# Mutating a minibinder against a Sulfidibacter corallicola protein

The target was the sucrose-phosphatase C-terminal domain-containing protein from Sulfidibacter corallicola.

Target sequence: MEYQVRQEILDLHRFFQDWFNGVLPKNAASVQRLDRALNPQFRIVSPHGILTEKPRLMEGIEQAHGVHAGKGFRIWIDNVTCRQLSPDLMLATYEEWQESEGTKRGRVSSALFQKQVTAPNQVTWLHVHETWLPQSP

Starting minibinder: SAQAILVLVLLFPSTYKYYYKKLKEKSPKFRKAVEEGPGSDEDALIDFLQSLDGDDDEEIEEIIRRR

Computed backbone of the complex, before any changes:
């Protein structure tokens, strides 16, 4: 399970990077990578403490194709650790870094995954909770 | 919707500059909100998007959808 979770964290953030840079075709097939990855009851809490459910997240992503094209936008993941909570359930903690136009910001995320054979990496995202990492001037 | 844009800004903070610039240029409501609201540009955008109602949301959504 850990291999699939580590790969899913990397692959989904690569999807976001490619989508925002306009590298992927702007169509439903490309967006389906995100839709298949997210559990129907997926929820995410931003560093501002705002909870978002899957339908609202999908809407935002669909509207944002190519918004960072030509701006040096990058996402990368660091320091992934995993804890098996049950046979079908894994908690991961990782850093997510985003850079655009020379400015970078980091967050630490706790993410809950469930086994799902139909998902891209055979795991679905159930919940994410994010906190800002300290920023250097 | 404007709430979907709010989600993007919260999860992908670098996106705020794109939406802030667009709204600053095209929305008198946003310009007024910036003058009366929080000091940081990012927080001002977040607060503005959180405050929108249905009629305002539609106007702001149209501004954001245009290139």
């Amino acid at each position: 399970m850990e291999y699939q979770v580590r790969q899913e964290i990397l692959d989904l953030h690569r999807f976001f990077q490619d989508w925002f840079n306009g590298v992927l075709p702007k169509n439903a097939a490309s967006v389906q990578r995100l839709d298949r990855a997210l559990n129907p009851q997926f929820r995410i809490v931003s560093p501002h403490g705002i909870l978002t459910e899957k339908p609202r997240l999908m809407e935002g992503i669909e509207q944002a194709h190519g918004v960072h094209a030509g701006k040096g936008f990058r996402i990368w993941i660091d320091n992934v650790t995993c804890r098996q909570l049950s046979p079908d359930l894994m908690l991961a903690t990782y850093e997510e870094w985003q850079e655009s136009e020379g400015t970078k910001r980091g967050r630490v995320s706790s993410a809950l995954f469930q086994k799902q054979v139909t998902a891209p990496n055979q795991v679905t995202w159930l919940h994410v909770h994010e906190t800002w990492l300290p920023q250097s001037p | 919707s404007a709430q979907a844009i709010l989600v993007l800004v919260l999860l992908f903070p670098s996106t705020y500059k794109y939406y802030y610039k667009k709204l600053k240029e095209k929305s008198p409501k946003f310009r007024k909100a910036v003058e009366e609201g929080p000091g940081s540009d990012e927080d001002a955008l977040i607060d503005f998007l959180q405050s929108l109602d249905g009629d305002d949301d539609e106007e702001i959504e149209e501004i954001i959808r245009r290139r």

All structures and binding changes described here were computational predictions, not measurements.

## F12→H

The F12→H variant was built from the starting design and was predicted to be the weaker binder. The binder's F12 lay in a loop between its first two helices, against target F16, F20, I61 and I75. Histidine gave no reliable pose, perhaps because its polar ring suited that greasy pocket poorly.

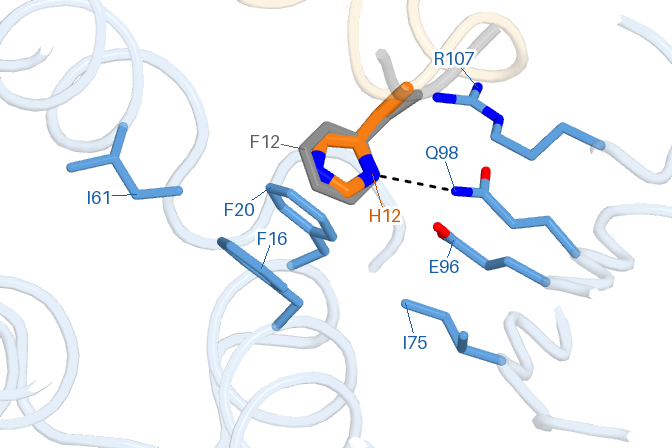
F12→H near target F16, F20, I61 and I75, with the old side chain gray, the new one orange and target residues blue. The close-ups each come from a single predicted structure, whose polar contacts are dashed; the text follows the consensus of the predictions, so the two can differ.

## Q3→T and S14→Q

Carrying Q3→T and S14→Q, the binder was essentially unchanged in predicted binding. In the first helix, T3 rested on target R56 as glutamine had. In the second, Q14 gave up serine's hydrogen bond to target H68 and leaned on S100 instead. The starting design remained the current lead.

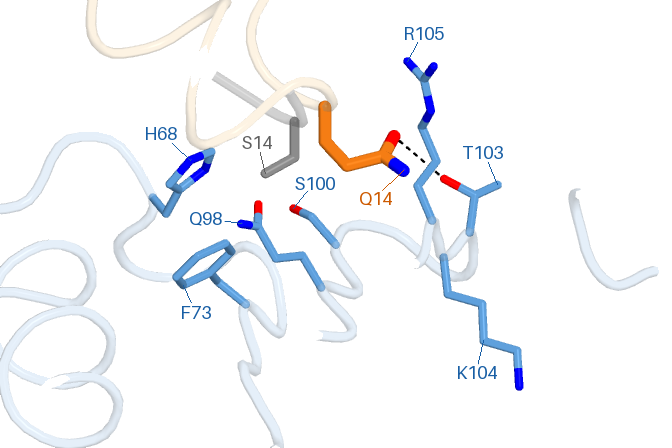
S14→Q among target H68, F73, Q98 and S100.

## F12→Y

For the F12→Y variant, predicted affinity fell relative to the current lead, and no dependable pose emerged. Tyrosine adds only a hydroxyl, which suggested that the pocket around target F16 and F20 lacked either room or a partner for that group.

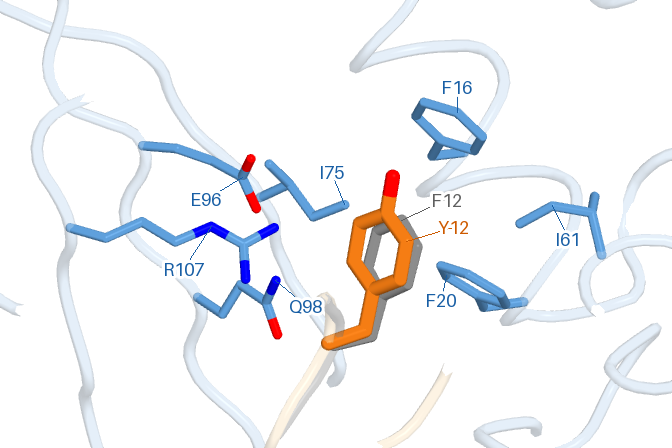
F12→Y beside target F16, F20, I61 and I75.

## Q3→Y and Y19→N

Built from the current lead, the variant with Q3→Y and Y19→N was the weaker predicted binder. The binder's Q3 had lain against target R56, while its Y19, in the second helix, only grazed A64 and V67. The new complex could not be placed with confidence, and neither mutation could be singled out.

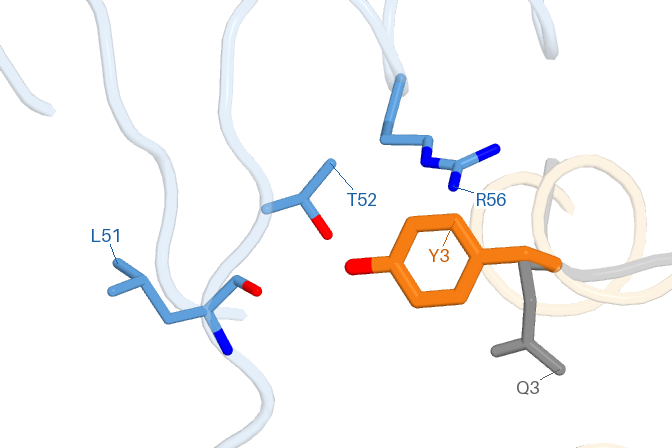
Q3→Y near target L51, T52 and R56.

## Q3→I and F12→H

With Q3→I and F12→H, the binder was predicted to be impaired relative to the current lead. The pose was again uncertain. Histidine had already done this alone, so little could be learned about isoleucine facing target R56.

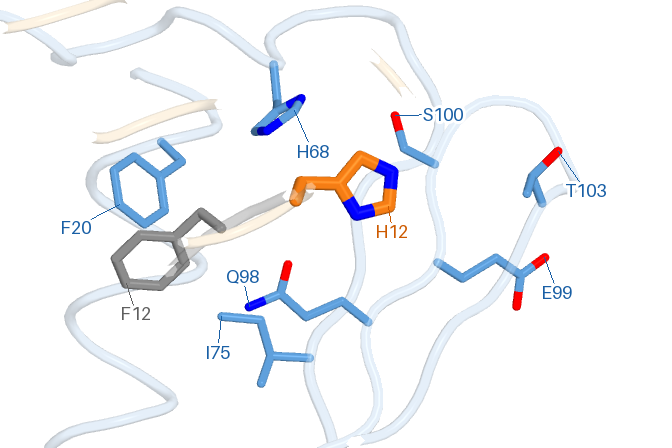
F12→H with target F20, H68, I75 and Q98.

## S14→P

For the S14→P variant, predicted affinity rose sharply, and it became the current lead. Serine's hydrogen bond to target H68 gave way to a proline ring seated against F73, Q98 and S100, while the binder's T15 took up hydrogen bonding to H68. Proline probably supplied a compact nonpolar surface, and may also have stiffened the start of the second helix.

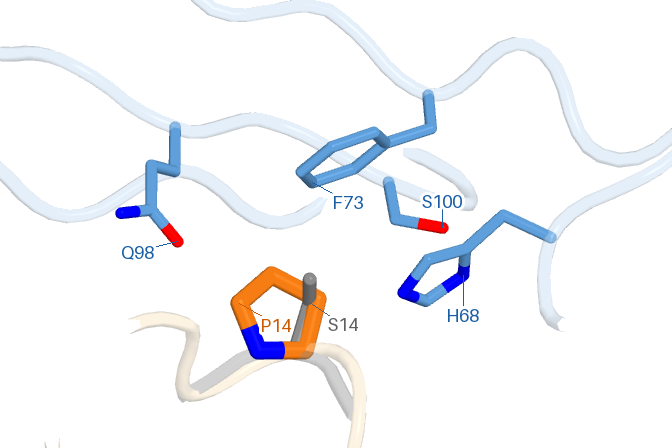
S14→P among target H68, F73, Q98 and S100.

## S40→D

The S40→D variant, made from the current lead, was predicted to bind neither more strongly nor more weakly. Neither side chain at this binder loop position made lasting contact with the target, so the added charge had no evident partner. Serine was retained.

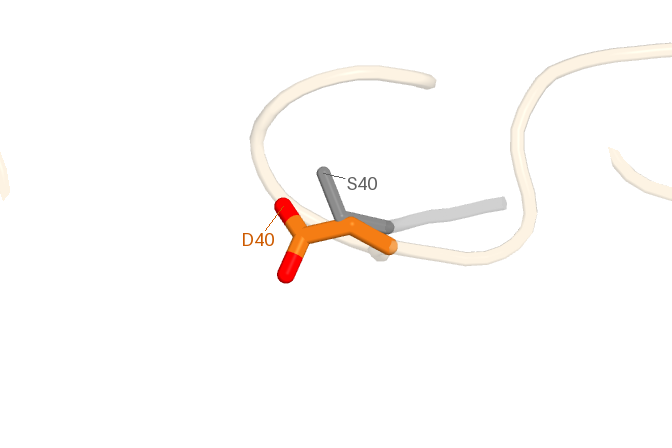
S40→D, with no target residue close enough to be drawn.

## L8→V

Carrying L8→V, the binder improved in predicted binding and became the current lead. Valine, in the first helix, kept leucine's contacts with target F20, G60 and A64, though not I61 in this model. The binder's T15 lost its hydrogen bond to H68 but settled against F20 and V67. A shorter side chain may have fitted more easily against the target helix, where glycine and alanine allow a close approach.

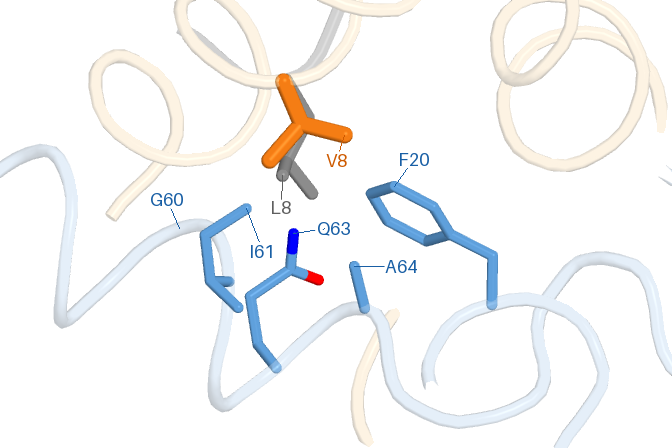
L8→V facing target F20, G60, I61 and A64.

## L10→Y and K17→Y

For the variant with L10→Y and K17→Y, predicted affinity dropped below that of the current lead. In the first helix, Y10 covered target H48 and I50 as leucine had. In the second, K17 had hydrogen-bonded to target T103 and the backbone of E101, whereas tyrosine merely brushed E101. Losing those bonds was a plausible cause, although the mutations were not separated.

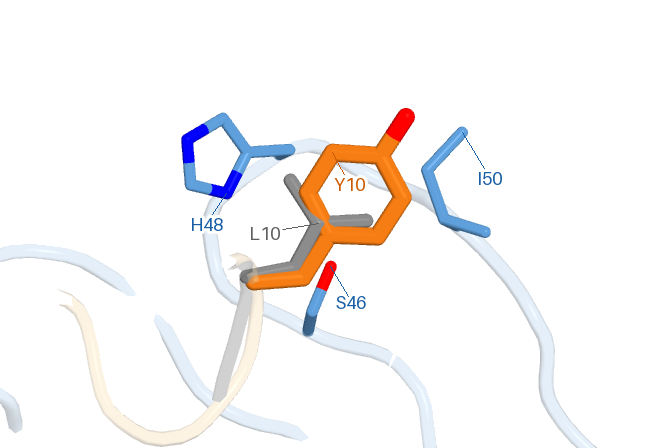
L10→Y beside target S46, H48 and I50.

## F12→S

The F12→S variant came from the current lead and was predicted to be a much weaker binder. Serine still touched target F20 and formed hydrogen bonds to H68 and Q98, but abandoned F16, I61 and I75. The new polar contacts apparently could not replace a buried aromatic ring.

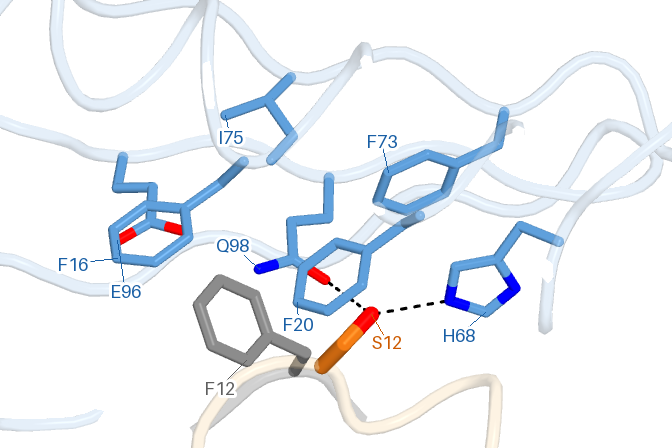
F12→S with target F16, F20, H68, I75 and Q98.

## V7→A and E61→D

With V7→A and E61→D, the binder showed better predicted binding and took over as the current lead. In the first helix, A7 kept valine's contact with target T52 but no longer reached L57. In the fifth, D61 remained near the like charge of target E59. Salt bridges appeared between binder K17 and target E101, and between binder R65 and target E59. The shorter side chains may have allowed a favorable adjustment, but neither mutation could be credited alone.

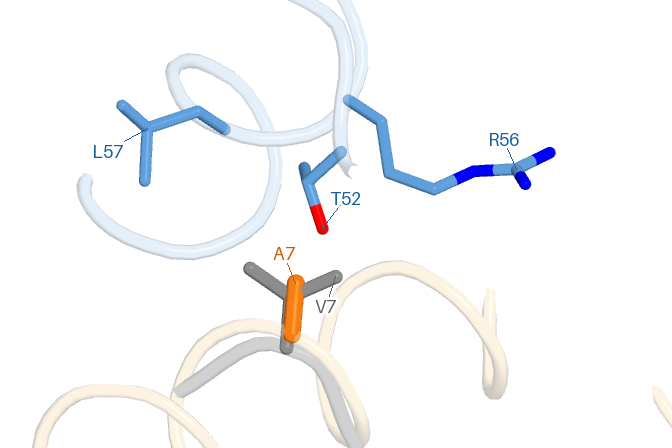
V7→A near target T52, R56 and L57.

## F12→T

For the F12→T variant, predicted affinity fell steeply from the current lead. Threonine retained target F20 and Q98 but lost F16 and I75, and the neighboring binder L11 came away from I44 and S46. Like serine, it was probably too small and polar to fill the pocket.

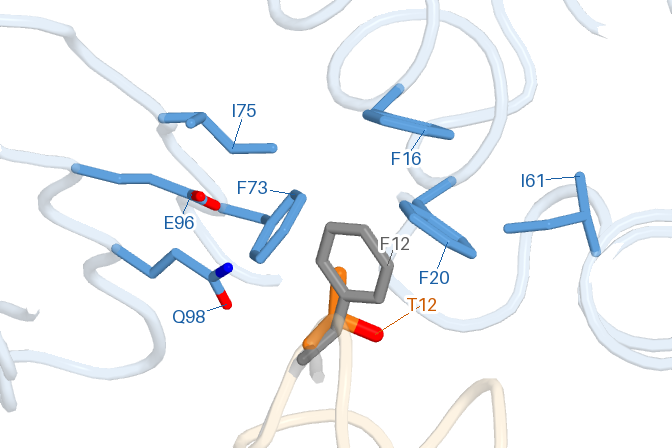
F12→T among target F16, F20, I75 and Q98.

## L10→F and F12→H

The variant combining L10→F and F12→H was predicted to bind far more weakly than the current lead. With no trustworthy pose, the fit of F10 on target H48 and I50 could not be judged. Every variant containing H12 had now lacked a reliable placement, making histidine the likelier suspect.

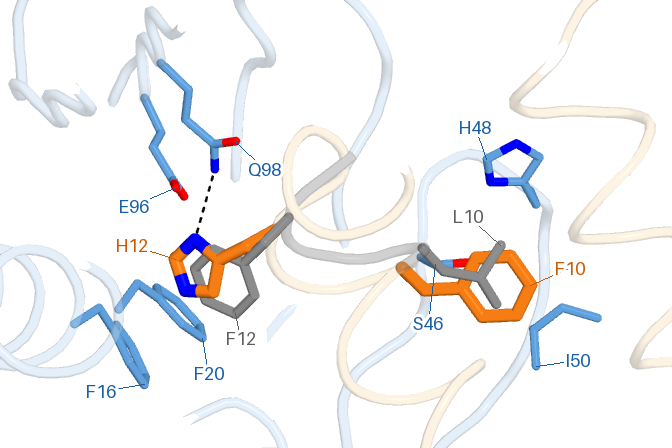
L10→F and F12→H with target F16, F20, H48 and I50.

## T15→R and R65→G

Carrying T15→R and R65→G, the binder was severely impaired in predicted binding against the current lead. Threonine had nestled against target F20, V67 and H68. Arginine left V67, reached F73 and hydrogen-bonded to H68 and S100. Glycine, in the fifth helix, removed the salt bridge to target E59, and binder K17 lost its bridge to E101. Either the bulky charge at position 15 or the missing bridges could have contributed.

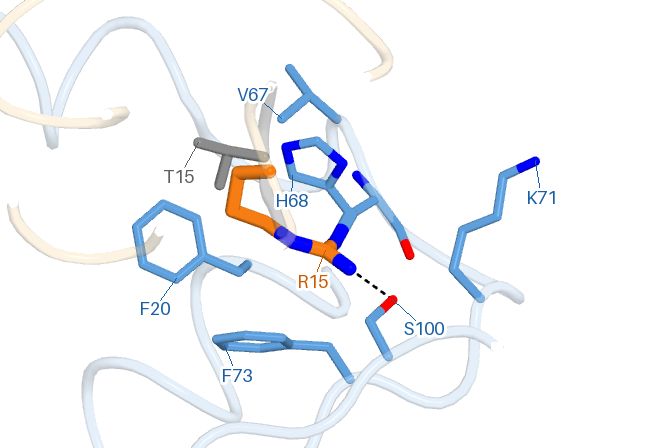
T15→R near target F20, V67, H68, F73 and S100.

## T15→S

For the T15→S variant, predicted affinity stayed about level with the current lead, which kept its threonine. Serine exchanged packing against target F20, V67 and H68 for hydrogen bonds to H68. A small hydroxyl-bearing residue seemed able to serve this site either way.

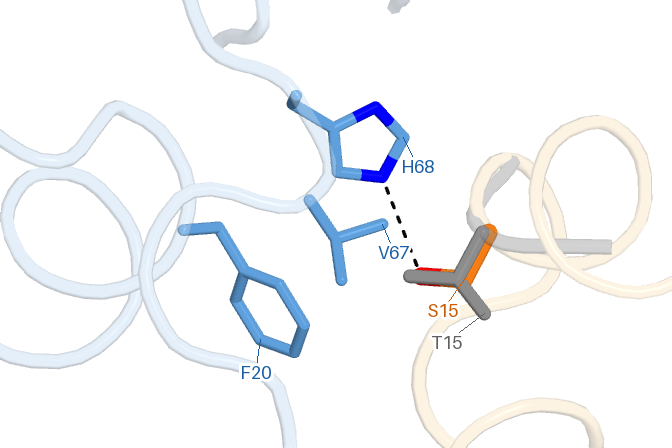
T15→S beside target F20, V67 and H68.

## S1→R and L11→Y

Built from the current lead, the variant with S1→R and L11→Y was by far the weaker predicted binder. At the binder's N-terminus, R1 replaced serine's hydrogen bonds to target E59 with a salt bridge. In the first helix, L11 had rested on target I44 and S46, its backbone bonded to Q98 and R107. Tyrosine kept these, extended to V45 and T52, and hydrogen-bonded to T52 and the backbones of I44 and I50. Binder A7 lost T52, and K17 its salt bridge, so crowding was possible, but the cause remained unresolved.

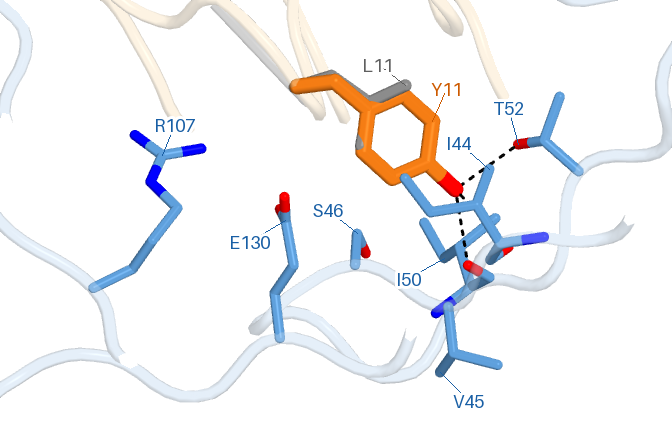
L11→Y among target I44, V45, S46, I50 and T52.

## L11→W

With L11→W alone, the binder was greatly impaired in predicted binding relative to the current lead. Tryptophan preserved the backbone hydrogen bonds and the contact with target I44, but left S46 for F16, F42 and L57. Binder R65 lost its bridge to E59. Taken with tyrosine, this suggested that a large ring could reach more of the target while fitting less comfortably than leucine.

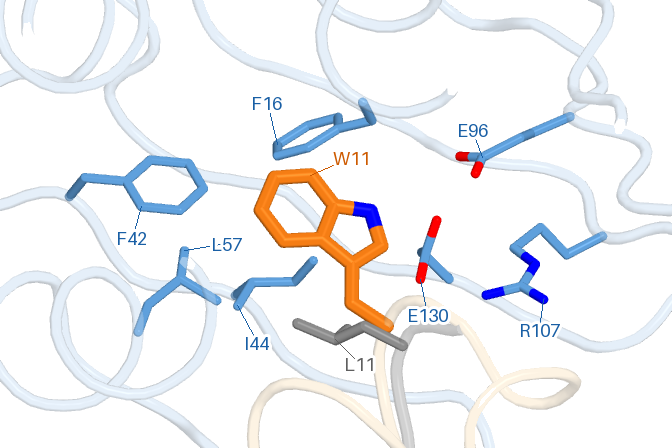
L11→W with target F16, F42, I44 and L57.

## K17→L

For the K17→L variant, predicted affinity declined from the current lead. Leucine scarcely reached target E101 and could not replace lysine's salt bridge; binder R65 also lost its bridge to E59. Together with the earlier tyrosine, this pointed to a preference for a long, positively charged side chain at position 17.

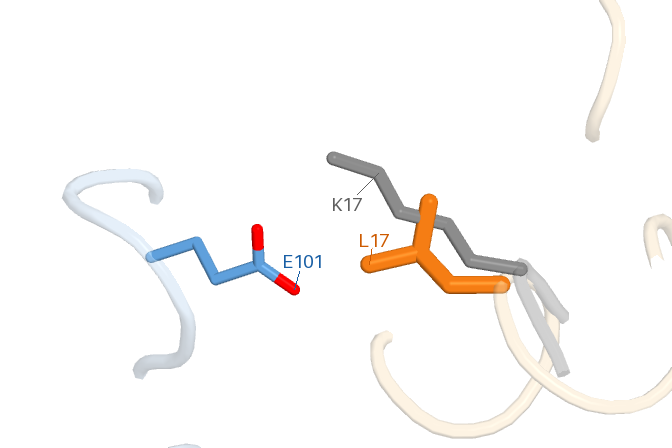
K17→L beside target E101.

## T15→W

The T15→W variant, derived from the current lead, was predicted to be a far weaker binder and yielded no credible pose. The space that threonine occupied among target F20, V67 and H68 was probably too tight for an indole, consistent with the tolerance of serine and the poor showing of the arginine variant.

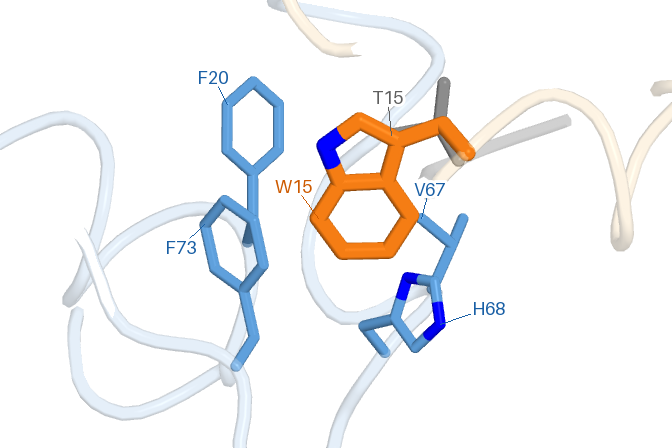
T15→W near target F20, V67, H68 and F73.

## What the predictions favor

The best design carried S14→P, L8→V, V7→A and E61→D. It had a confidently modelled interface and was predicted to bind far better than the starting design.

Final sequence: SAQAILAVVLLFPPTYKYYYKKLKEKSPKFRKAVEEGPGSDEDALIDFLQSLDGDDDEEIDEIIRRR

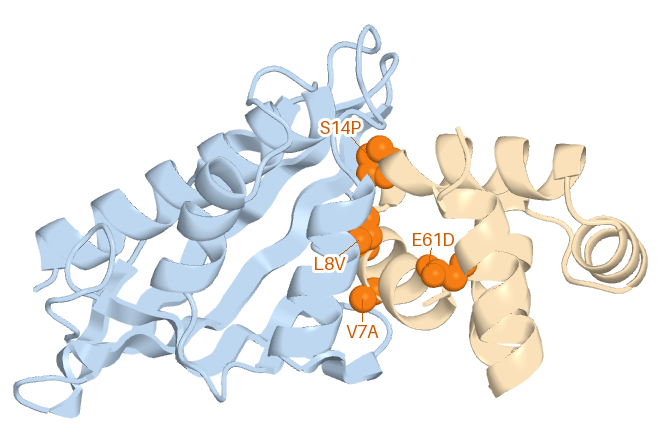
The whole final complex, with the target pale blue, the binder pale orange and side chains that differ from the start as orange spheres.

The predictions favored a closely fitted, largely nonpolar core from binder positions 7 to 15. Position 12 needed phenylalanine against target F16, F20 and I75, and position 11 suited leucine on I44 and S46, with backbone hydrogen bonds to Q98 and R107. Proline at 14, against target F73, Q98 and S100, brought the largest predicted gain. Compact residues did well nearby: valine at 8 facing target G60 and A64, threonine or serine at 15 beside H68, and alanine at 7, tested only with D61.

At the rim, the predictions favored lysine at binder position 17 opposite target E101, with the bridge from binder R65 to target E59 as a possible further support. They argued against polar replacements at 12, large rings at 11, bulk at 15 and an uncharged hydrophobic residue at 17, even where a replacement made new contacts.